Biochemist: What is the target, and where does the binder sit?

Structural biologist: It is a helix-turn-helix protein from Lachnospiraceae, possibly just one domain. The site comprises its N-terminal loop and a C-terminal stretch of loop and helix. All structures and binding changes here are computed predictions, not observations.

Biochemist: The target sequence is: MDYLWDLPSDVTKRLASRMKNIRKRKKLTQKQLAGRSNVSYATLRKFESSGQISLESFVKLTMELGLVNEINELFTKPVYNSIEEVINESK

The starting minibinder, our first template, is: SDALVKEILDTLALIQNESEKFSAETLEAMIDHVIRQAYENQRLVRQELAKYPVGSEEYQAIMAKALADLEEISENIDRAKAILEAAKQ

This is the structural model for those sequences.
């Protein structure tokens, strides 16, 4: 688990790097992705360089890339208070 | 903290030694829970480190222990994930 020492900015920069790689694999420029997503070019450029973005703009980019299902899966898993509860309440 | 690290490692040992008692879904939930506990331990380590200057003996000792614990936890999580993947086949 190499991520256990992450700062919040490490997490957002990693998400930005991963999304940038997907954009490049789809052969989209920053201007093309931003325009199709209704996100300003400046916003996308800042996100890819710094990891900083509003949640709504991040979701807009994810939707255009066809990956919003990964977002829809966030926070859907039960959170348990003990291992005994996990064993008793999970299938 | 030492108590939380022990709880994490005990759960991982339970997965490794008794995996056949649990469904793949339960094994996955157990691993998710352990990972949440590992992040909580990291938060507690950061709180403790904040009490001391970076160059102090106290800071260095806390950091060395935290890194050793993290390595052990991480290795055992990887083994538990392999057990989960085998259970899904």
């Amino acid at each position: 688990m190499d991520y256990l020492w992450d700062l919040p900015s490490d997490v957002t920069k990693r998400l930005a790097s991963r999304m940038k790689n997907i954009r490049k694999r789809k052969k989209l420029t920053q201007k093309q992705l931003a325009g199709r997503s209704n996100v300003s070019y400046a916003t996308l450029r800042k996100f890819e360089s710094s990891g900083q973005i509003s949640l709504e703009s991040f979701v807009k980019l994810t939707m255009e890339l066809g990956l919003v299902n990964e977002i829809n899966e966030l926070f859907t898993k039960p959170v348990y208070n003990s291992i005994e509860e996990v064993i008793n309440e999970s299938k | 903290s030492d108590a939380l690290v022990k709880e994490i490692l005990d759960t991982l040992a339970l997965i490794q030694n008794e995996s056949e008692k649990f469904s793949a879904e339960t094994l996955e939930a157990m691993i998710d829970h352990v990972i949440r506990q590992a992040y909580e331990n990291q938060r507690l380590v950061r709180q403790e480190l904040a009490k001391y200057p970076v160059g102090s003996e106290e800071y260095q000792a806390i950091m060395a222990k935290a890194l050793a614990d993290l390595e052990e936890i991480s290795e055992n999580i990887d083994r538990a994930k392999a057990i989960l993947e085998a259970a899904k086949q």

Mutations are always in the binder. How would you categorise Y39F+L67M?

Structural biologist: Tyr39 rests on target Leu4, and Leu67 on target Trp5. The prediction is affinity-neutral, so the template stays. Phe39 adds target Met1 and Tyr3, and Met67 keeps Trp5, without evident benefit.

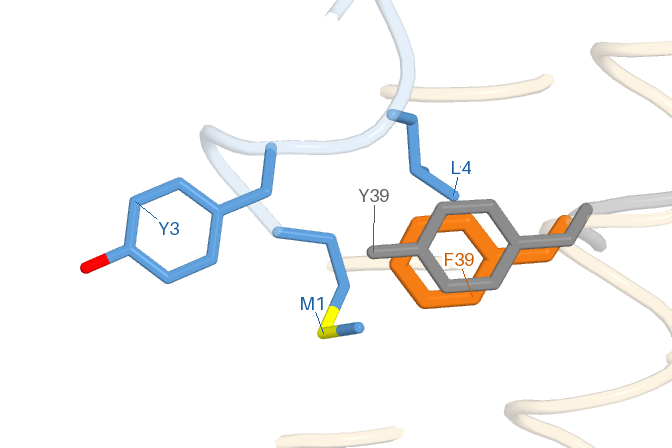
Y39F beside target Met1, Tyr3 and Leu4, with the old side chain gray, the new orange and target residues blue. The close-ups each come from a single predicted structure, whose polar contacts are dashed; the text goes by what most predictions agree on, which may be fewer bonds.

Biochemist: Does M30Q+D32N sacrifice binding strength?

Structural biologist: Met30 lies against target Ile83, Val86 and Ile87, while Asp32 forms a salt bridge with target Lys77. Yes, predicted strength falls sharply. The complex cannot be modelled reliably; losing hydrophobic packing, the charge pair or both could be responsible.

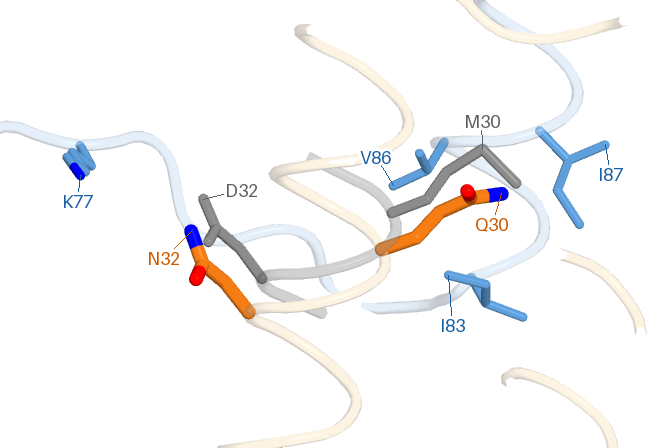
M30Q+D32N with target Lys77, Ile83, Val86 and Ile87.

Biochemist: Does Y39I loosen the hold?

Structural biologist: This replaces the ring against target Leu4. Yes, the modelled hold weakens. Ile39 only grazes target Tyr3 and Leu4, and binder Ser74 loses its hydrogen bond to target Met1's backbone. A shorter, branched side chain probably fills this space poorly.

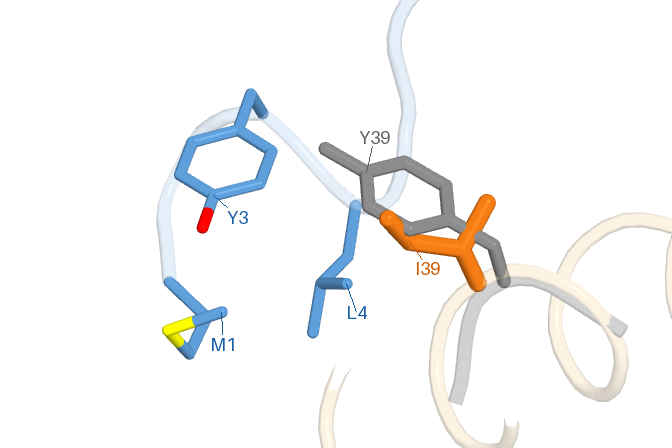
Y39I with target Met1, Tyr3 and Leu4.

Biochemist: What is Y39F+Q42M likely to do?

Structural biologist: Tyr39 contacts target Leu4, and Gln42 both Leu4 and Trp5. Likely little, by prediction. Phe39 meets target Tyr3 and Leu4, and Met42 keeps glutamine's partners, so packing seems largely conserved.

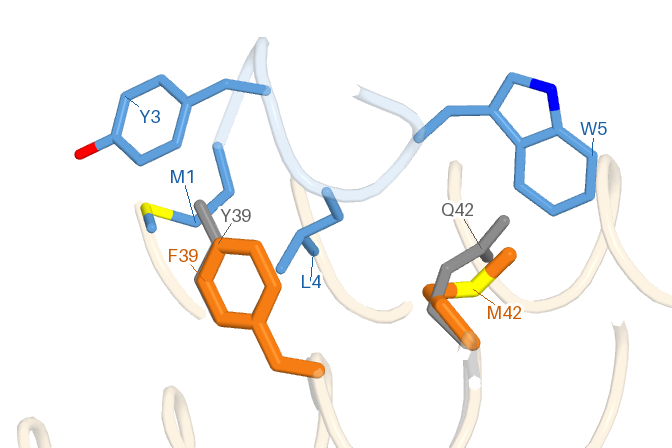
Y39F+Q42M with target Met1, Tyr3, Leu4 and Trp5.

Biochemist: Is Q47L+L70K bad news?

Structural biologist: Gln47 has no lasting contact, while Leu70 touches target Leu4 and Trp5. No, the predicted news is neutral. Leu47 stays uninvolved and Lys70 retains both partners, presumably through its hydrocarbon stem, though binder Met63's packing and Arg46's hydrogen bond with Trp5 disappear.

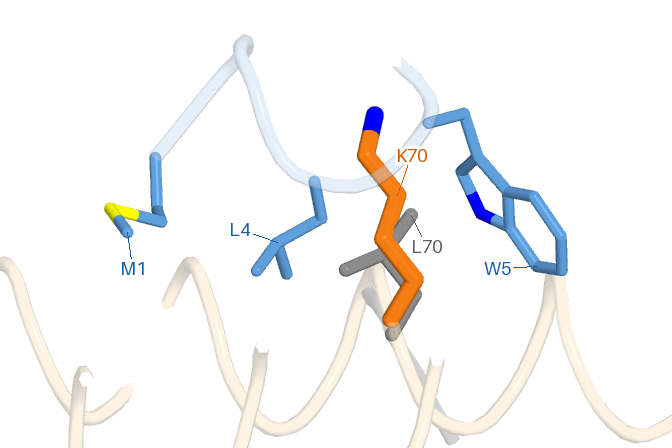
L70K with target Met1, Leu4 and Trp5.

Biochemist: Which category fits H33Y+R46Y?

Structural biologist: His33 sits against target Ser82, Ile83 and Val86; Arg46 hydrogen-bonds to the target backbone at Trp5 and Asp6. Affinity-neutral, as computed. Tyr33 adds target Tyr80, and Tyr46 bonds to and leans on Trp5. Losing the Asp6 bond and binder Met63's contact may offset that.

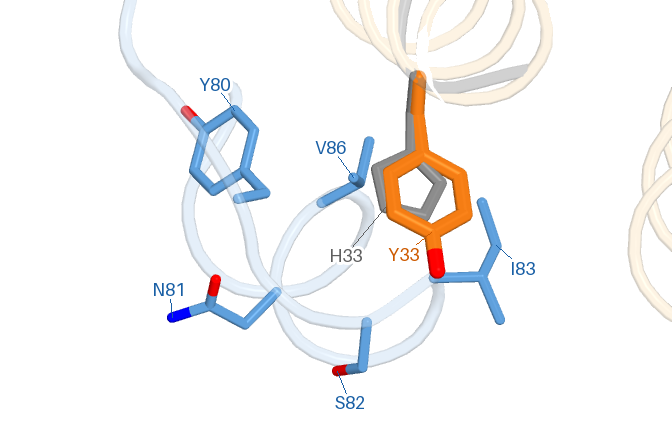
H33Y with target Tyr80, Asn81, Ser82, Ile83 and Val86.

Biochemist: Does E25M+V45F cost strength?

Structural biologist: Glu25 brushes target Lys91, and Val45 nestles against target Trp5. Yes, predicted strength drops heavily. No trustworthy arrangement emerges. Phenylalanine may crowd Trp5, but neither mutation is isolated.

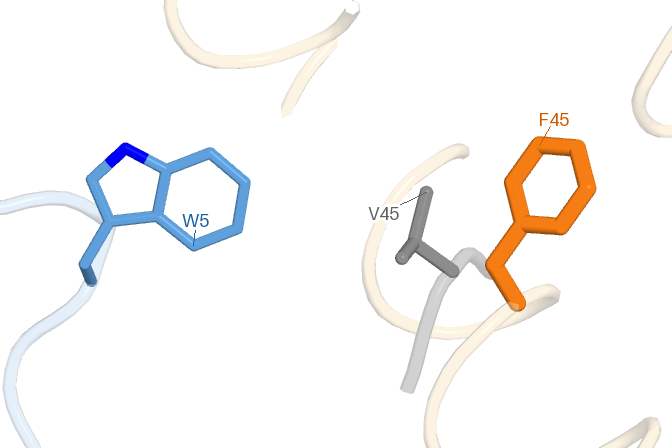
V45F with target Trp5.

Biochemist: Does T11S+Q42M reduce the hold?

Structural biologist: Thr11 touches target Ile83; Gln42 touches target Leu4 and Trp5. No, the modelled hold becomes firmer, and this becomes the template. Both keep their partners, so contacts don't explain it. Methionine may suit those hydrophobic neighbours, but Q42M was neutral alongside Y39F and can't take sole credit.

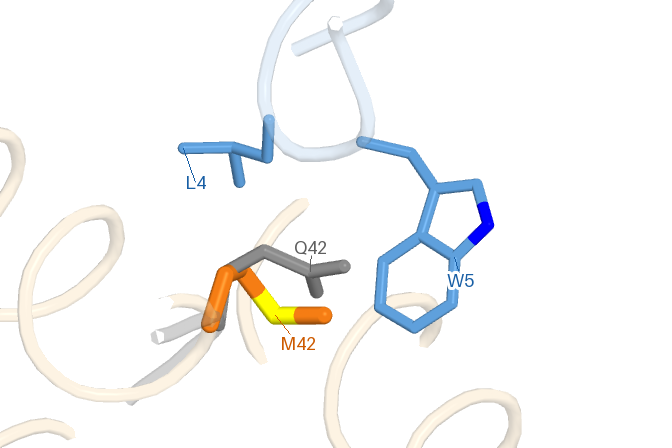
Q42M with target Leu4 and Trp5.

Biochemist: What should A29M+M30W do?

Structural biologist: Ala29 skims target Val86 and Ser90, while Met30 covers target Ile83, Val86 and Ile87. They should greatly diminish predicted binding. Met29 reaches target Tyr80 and Ser90, but Trp30 keeps only Ile83, which binder Ser11 loses. The rigid indole may fit this patch badly.

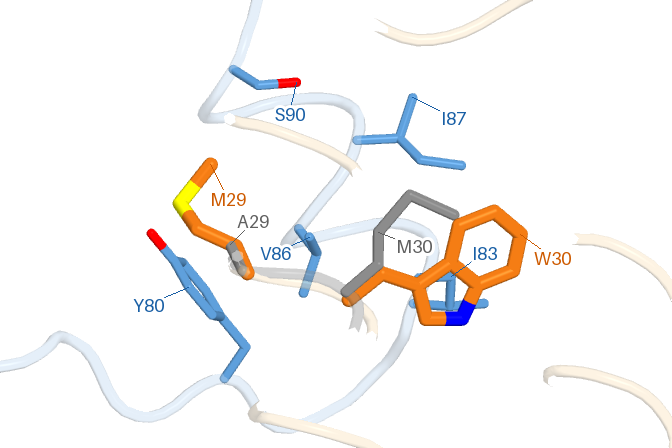
A29M+M30W with target Tyr80, Ile83, Val86, Ile87 and Ser90.

Biochemist: Is L67M alone bad news?

Structural biologist: In this template Leu67 has no persistent target contact. No, good news: predicted binding rises, and the mutation is carried forward. Met67 reaches target Trp5, as does binder Leu49. The longer, flexible chain probably helps enclose the indole.

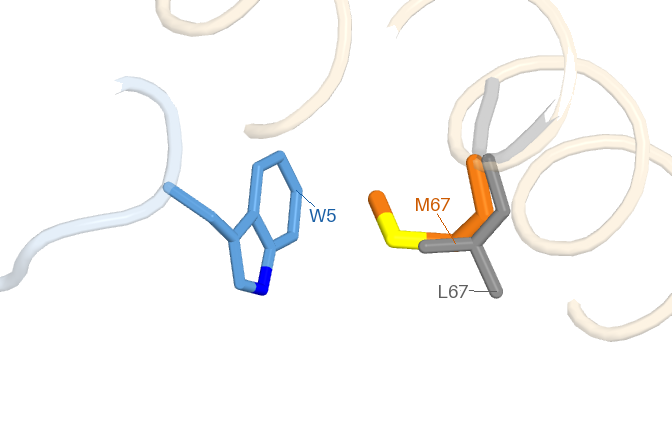
L67M with target Trp5.

Biochemist: How would you classify Y39I+K81I?

Structural biologist: Tyr39 now lies on target Tyr3 and Leu4, and Lys81 grazes target Met1. Affinity-reducing, by prediction. The isoleucines keep those partners and binder Arg46 gains target Leu7, so contacts offer no explanation, although Y39I also hurt alone.

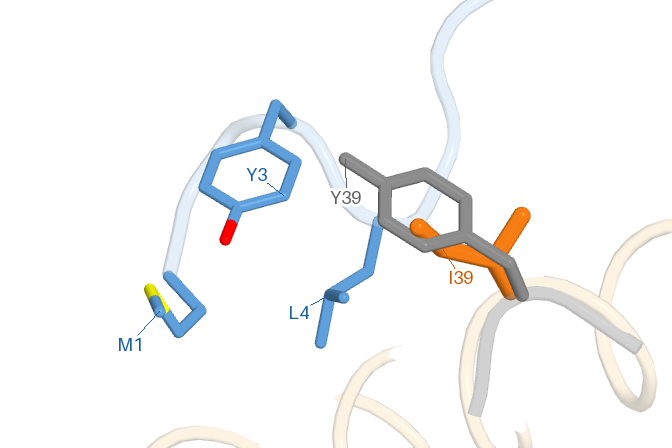
Y39I with target Met1, Tyr3 and Leu4.

Biochemist: Does A29Y+Y39V give up strength?

Structural biologist: Ala29 lightly meets target Val86 and Ser90; Tyr39 covers target Tyr3 and Leu4. Yes, computed strength declines. Tyr29 reaches target Pro78, Tyr80 and Ser90, but Val39 keeps only Leu4, and binder Leu49 and Ser74 lose their contacts. The missing ring at 39 is again a suspect.

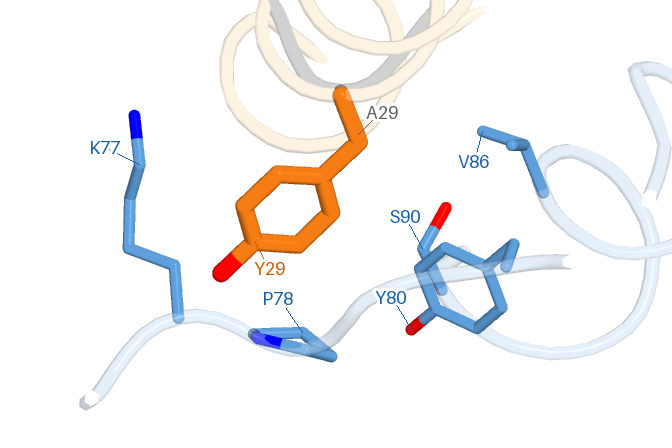
A29Y with target Lys77, Pro78, Tyr80, Val86 and Ser90.

Biochemist: Does D32K+H33L weaken the hold?

Structural biologist: Asp32 pairs with target Lys77, and His33 contacts target Ser82, Ile83 and Val86. Yes, the predicted hold is reduced. Leu33 adds target Asn81, but Lys32 puts a positive charge beside Lys77, plausibly repelling it. Binder Met30 also loses target Ile87.

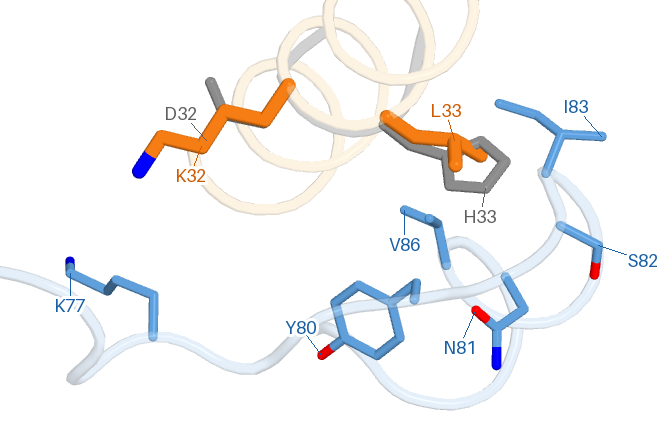
D32K+H33L with target Lys77, Tyr80, Asn81, Ser82, Ile83 and Val86.

Biochemist: What do you expect from L49I+M67W?

Structural biologist: Leu49 and Met67 both flank target Trp5. I expect diminished binding. Trp67 keeps that contact and binder Ala66 and Leu70 gain it, but Ile49, Val45 and Arg46 stop packing there. The pocket seems to rearrange unfavorably.

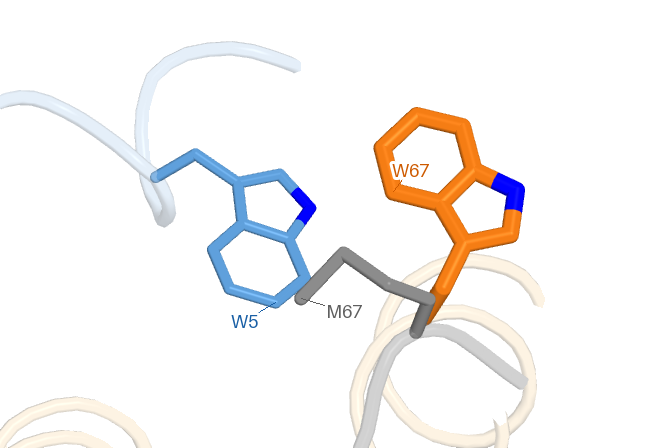
M67W with target Trp5.

Biochemist: Is A29E+R46A bad for binding?

Structural biologist: Ala29 skims target Val86 and Ser90; Arg46 lies along target Trp5 and hydrogen-bonds to its backbone. Yes, predicted binding suffers badly. Glu29 makes only glancing contacts, while Ala46 and binder Val45 and Leu49 lose Trp5. Removing arginine may open the pocket, though glutamate could contribute.

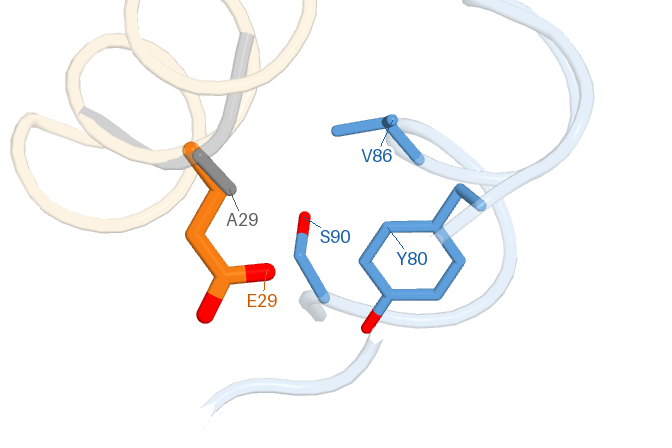
A29E with target Tyr80, Val86 and Ser90.

Biochemist: Where does A29P fall?

Structural biologist: The alanine is just within reach of target Val86 and Ser90. The prediction is affinity-neutral, leaving the template unchanged. Pro29 settles onto Val86, perhaps balancing the loss of binder Ser11's packing on target Ile83 and Thr26's hydrogen bond to Ser90.

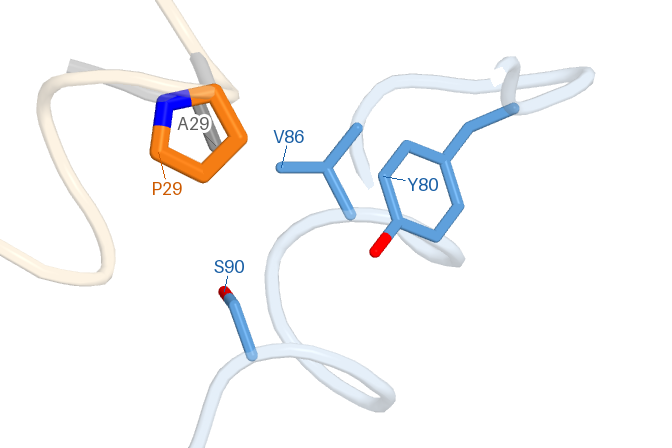
A29P with target Tyr80, Val86 and Ser90.

Biochemist: Does Y39F+L70K sacrifice strength?

Structural biologist: Tyr39 touches target Tyr3 and Leu4, and Leu70 just Leu4. No, predicted strength improves, and both join the template. Phe39 adds target Met1; Lys70 adds target Trp5 and a salt bridge to target Asp2, probably supplying both packing and charge complementarity. Each appeared in neutral variants earlier, so context seems to matter.

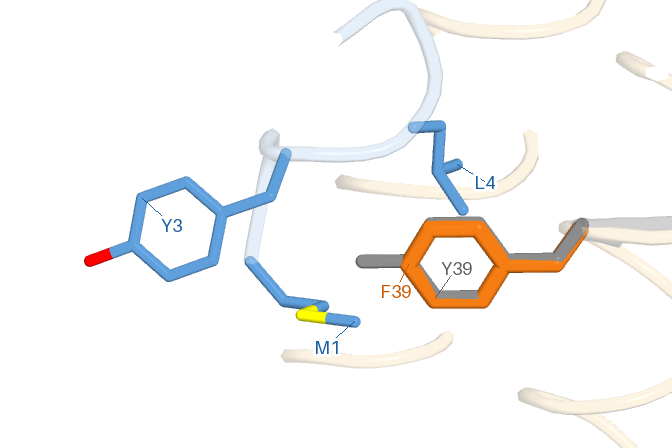
Y39F with target Met1, Tyr3 and Leu4.

Biochemist: Does A38G+F39L lessen the hold?

Structural biologist: Ala38 abuts target Leu4, and Phe39 spans target Met1, Tyr3 and Leu4. Yes, the modelled hold slackens. Gly38 hardly reaches Leu4, and Leu39 keeps only that residue. Thinner packing apparently outweighs new contacts with target Lys91, and glycine may also destabilise the helix.

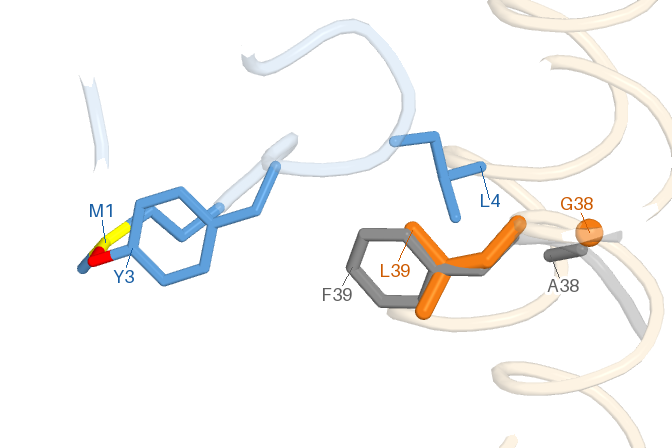
A38G+F39L with target Met1, Tyr3 and Leu4.

Biochemist: Which design is best overall?

Structural biologist: The one carrying T11S+Y39F+Q42M+L67M+L70K, predicted to bind far better than the start, with a confidently modelled interface.

Its sequence is: SDALVKEILDSLALIQNESEKFSAETLEAMIDHVIRQAFENMRLVRQELAKYPVGSEEYQAIMAKAMADKEEISENIDRAKAILEAAKQ

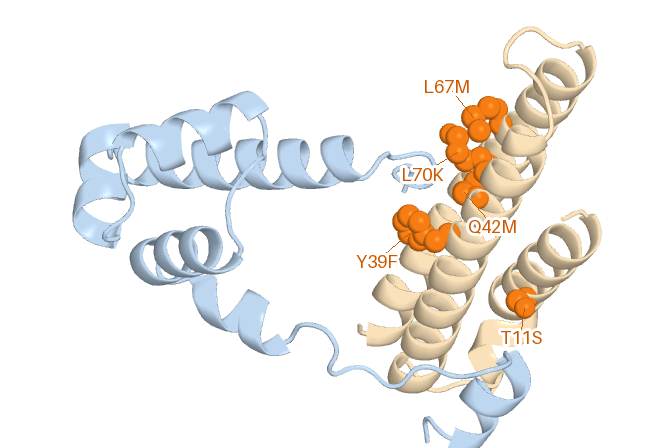
The final complex, with the target pale blue, the binder pale orange and side chains differing from the start as orange spheres.

Biochemist: So what does this target want?

Structural biologist: The predictions favor a close, mostly hydrophobic enclosure for target Leu4 and Trp5, built from binder Ala38, Met42, Val45, Leu49, Met63 and Met67. Binder position 39 prefers an aromatic ring, and 46 a long side chain that can hydrogen-bond to Trp5's backbone. Binder Lys70 complements target Asp2, while binder Ser74 and Asp78 hydrogen-bond to target Met1's backbone.

At the target's other end, they favor flexible binder Met30 across Ile83, Val86 and Ile87, binder His33 or a tyrosine alongside, and binder Asp32 opposite Lys77.

They argue against aliphatic replacements at binder position 39 and, less certainly because those mutations came in pairs, against bulky rings at 30, 45 or 67, glutamine at 30, losing the negative charge at 32, and trimming 38 or 46.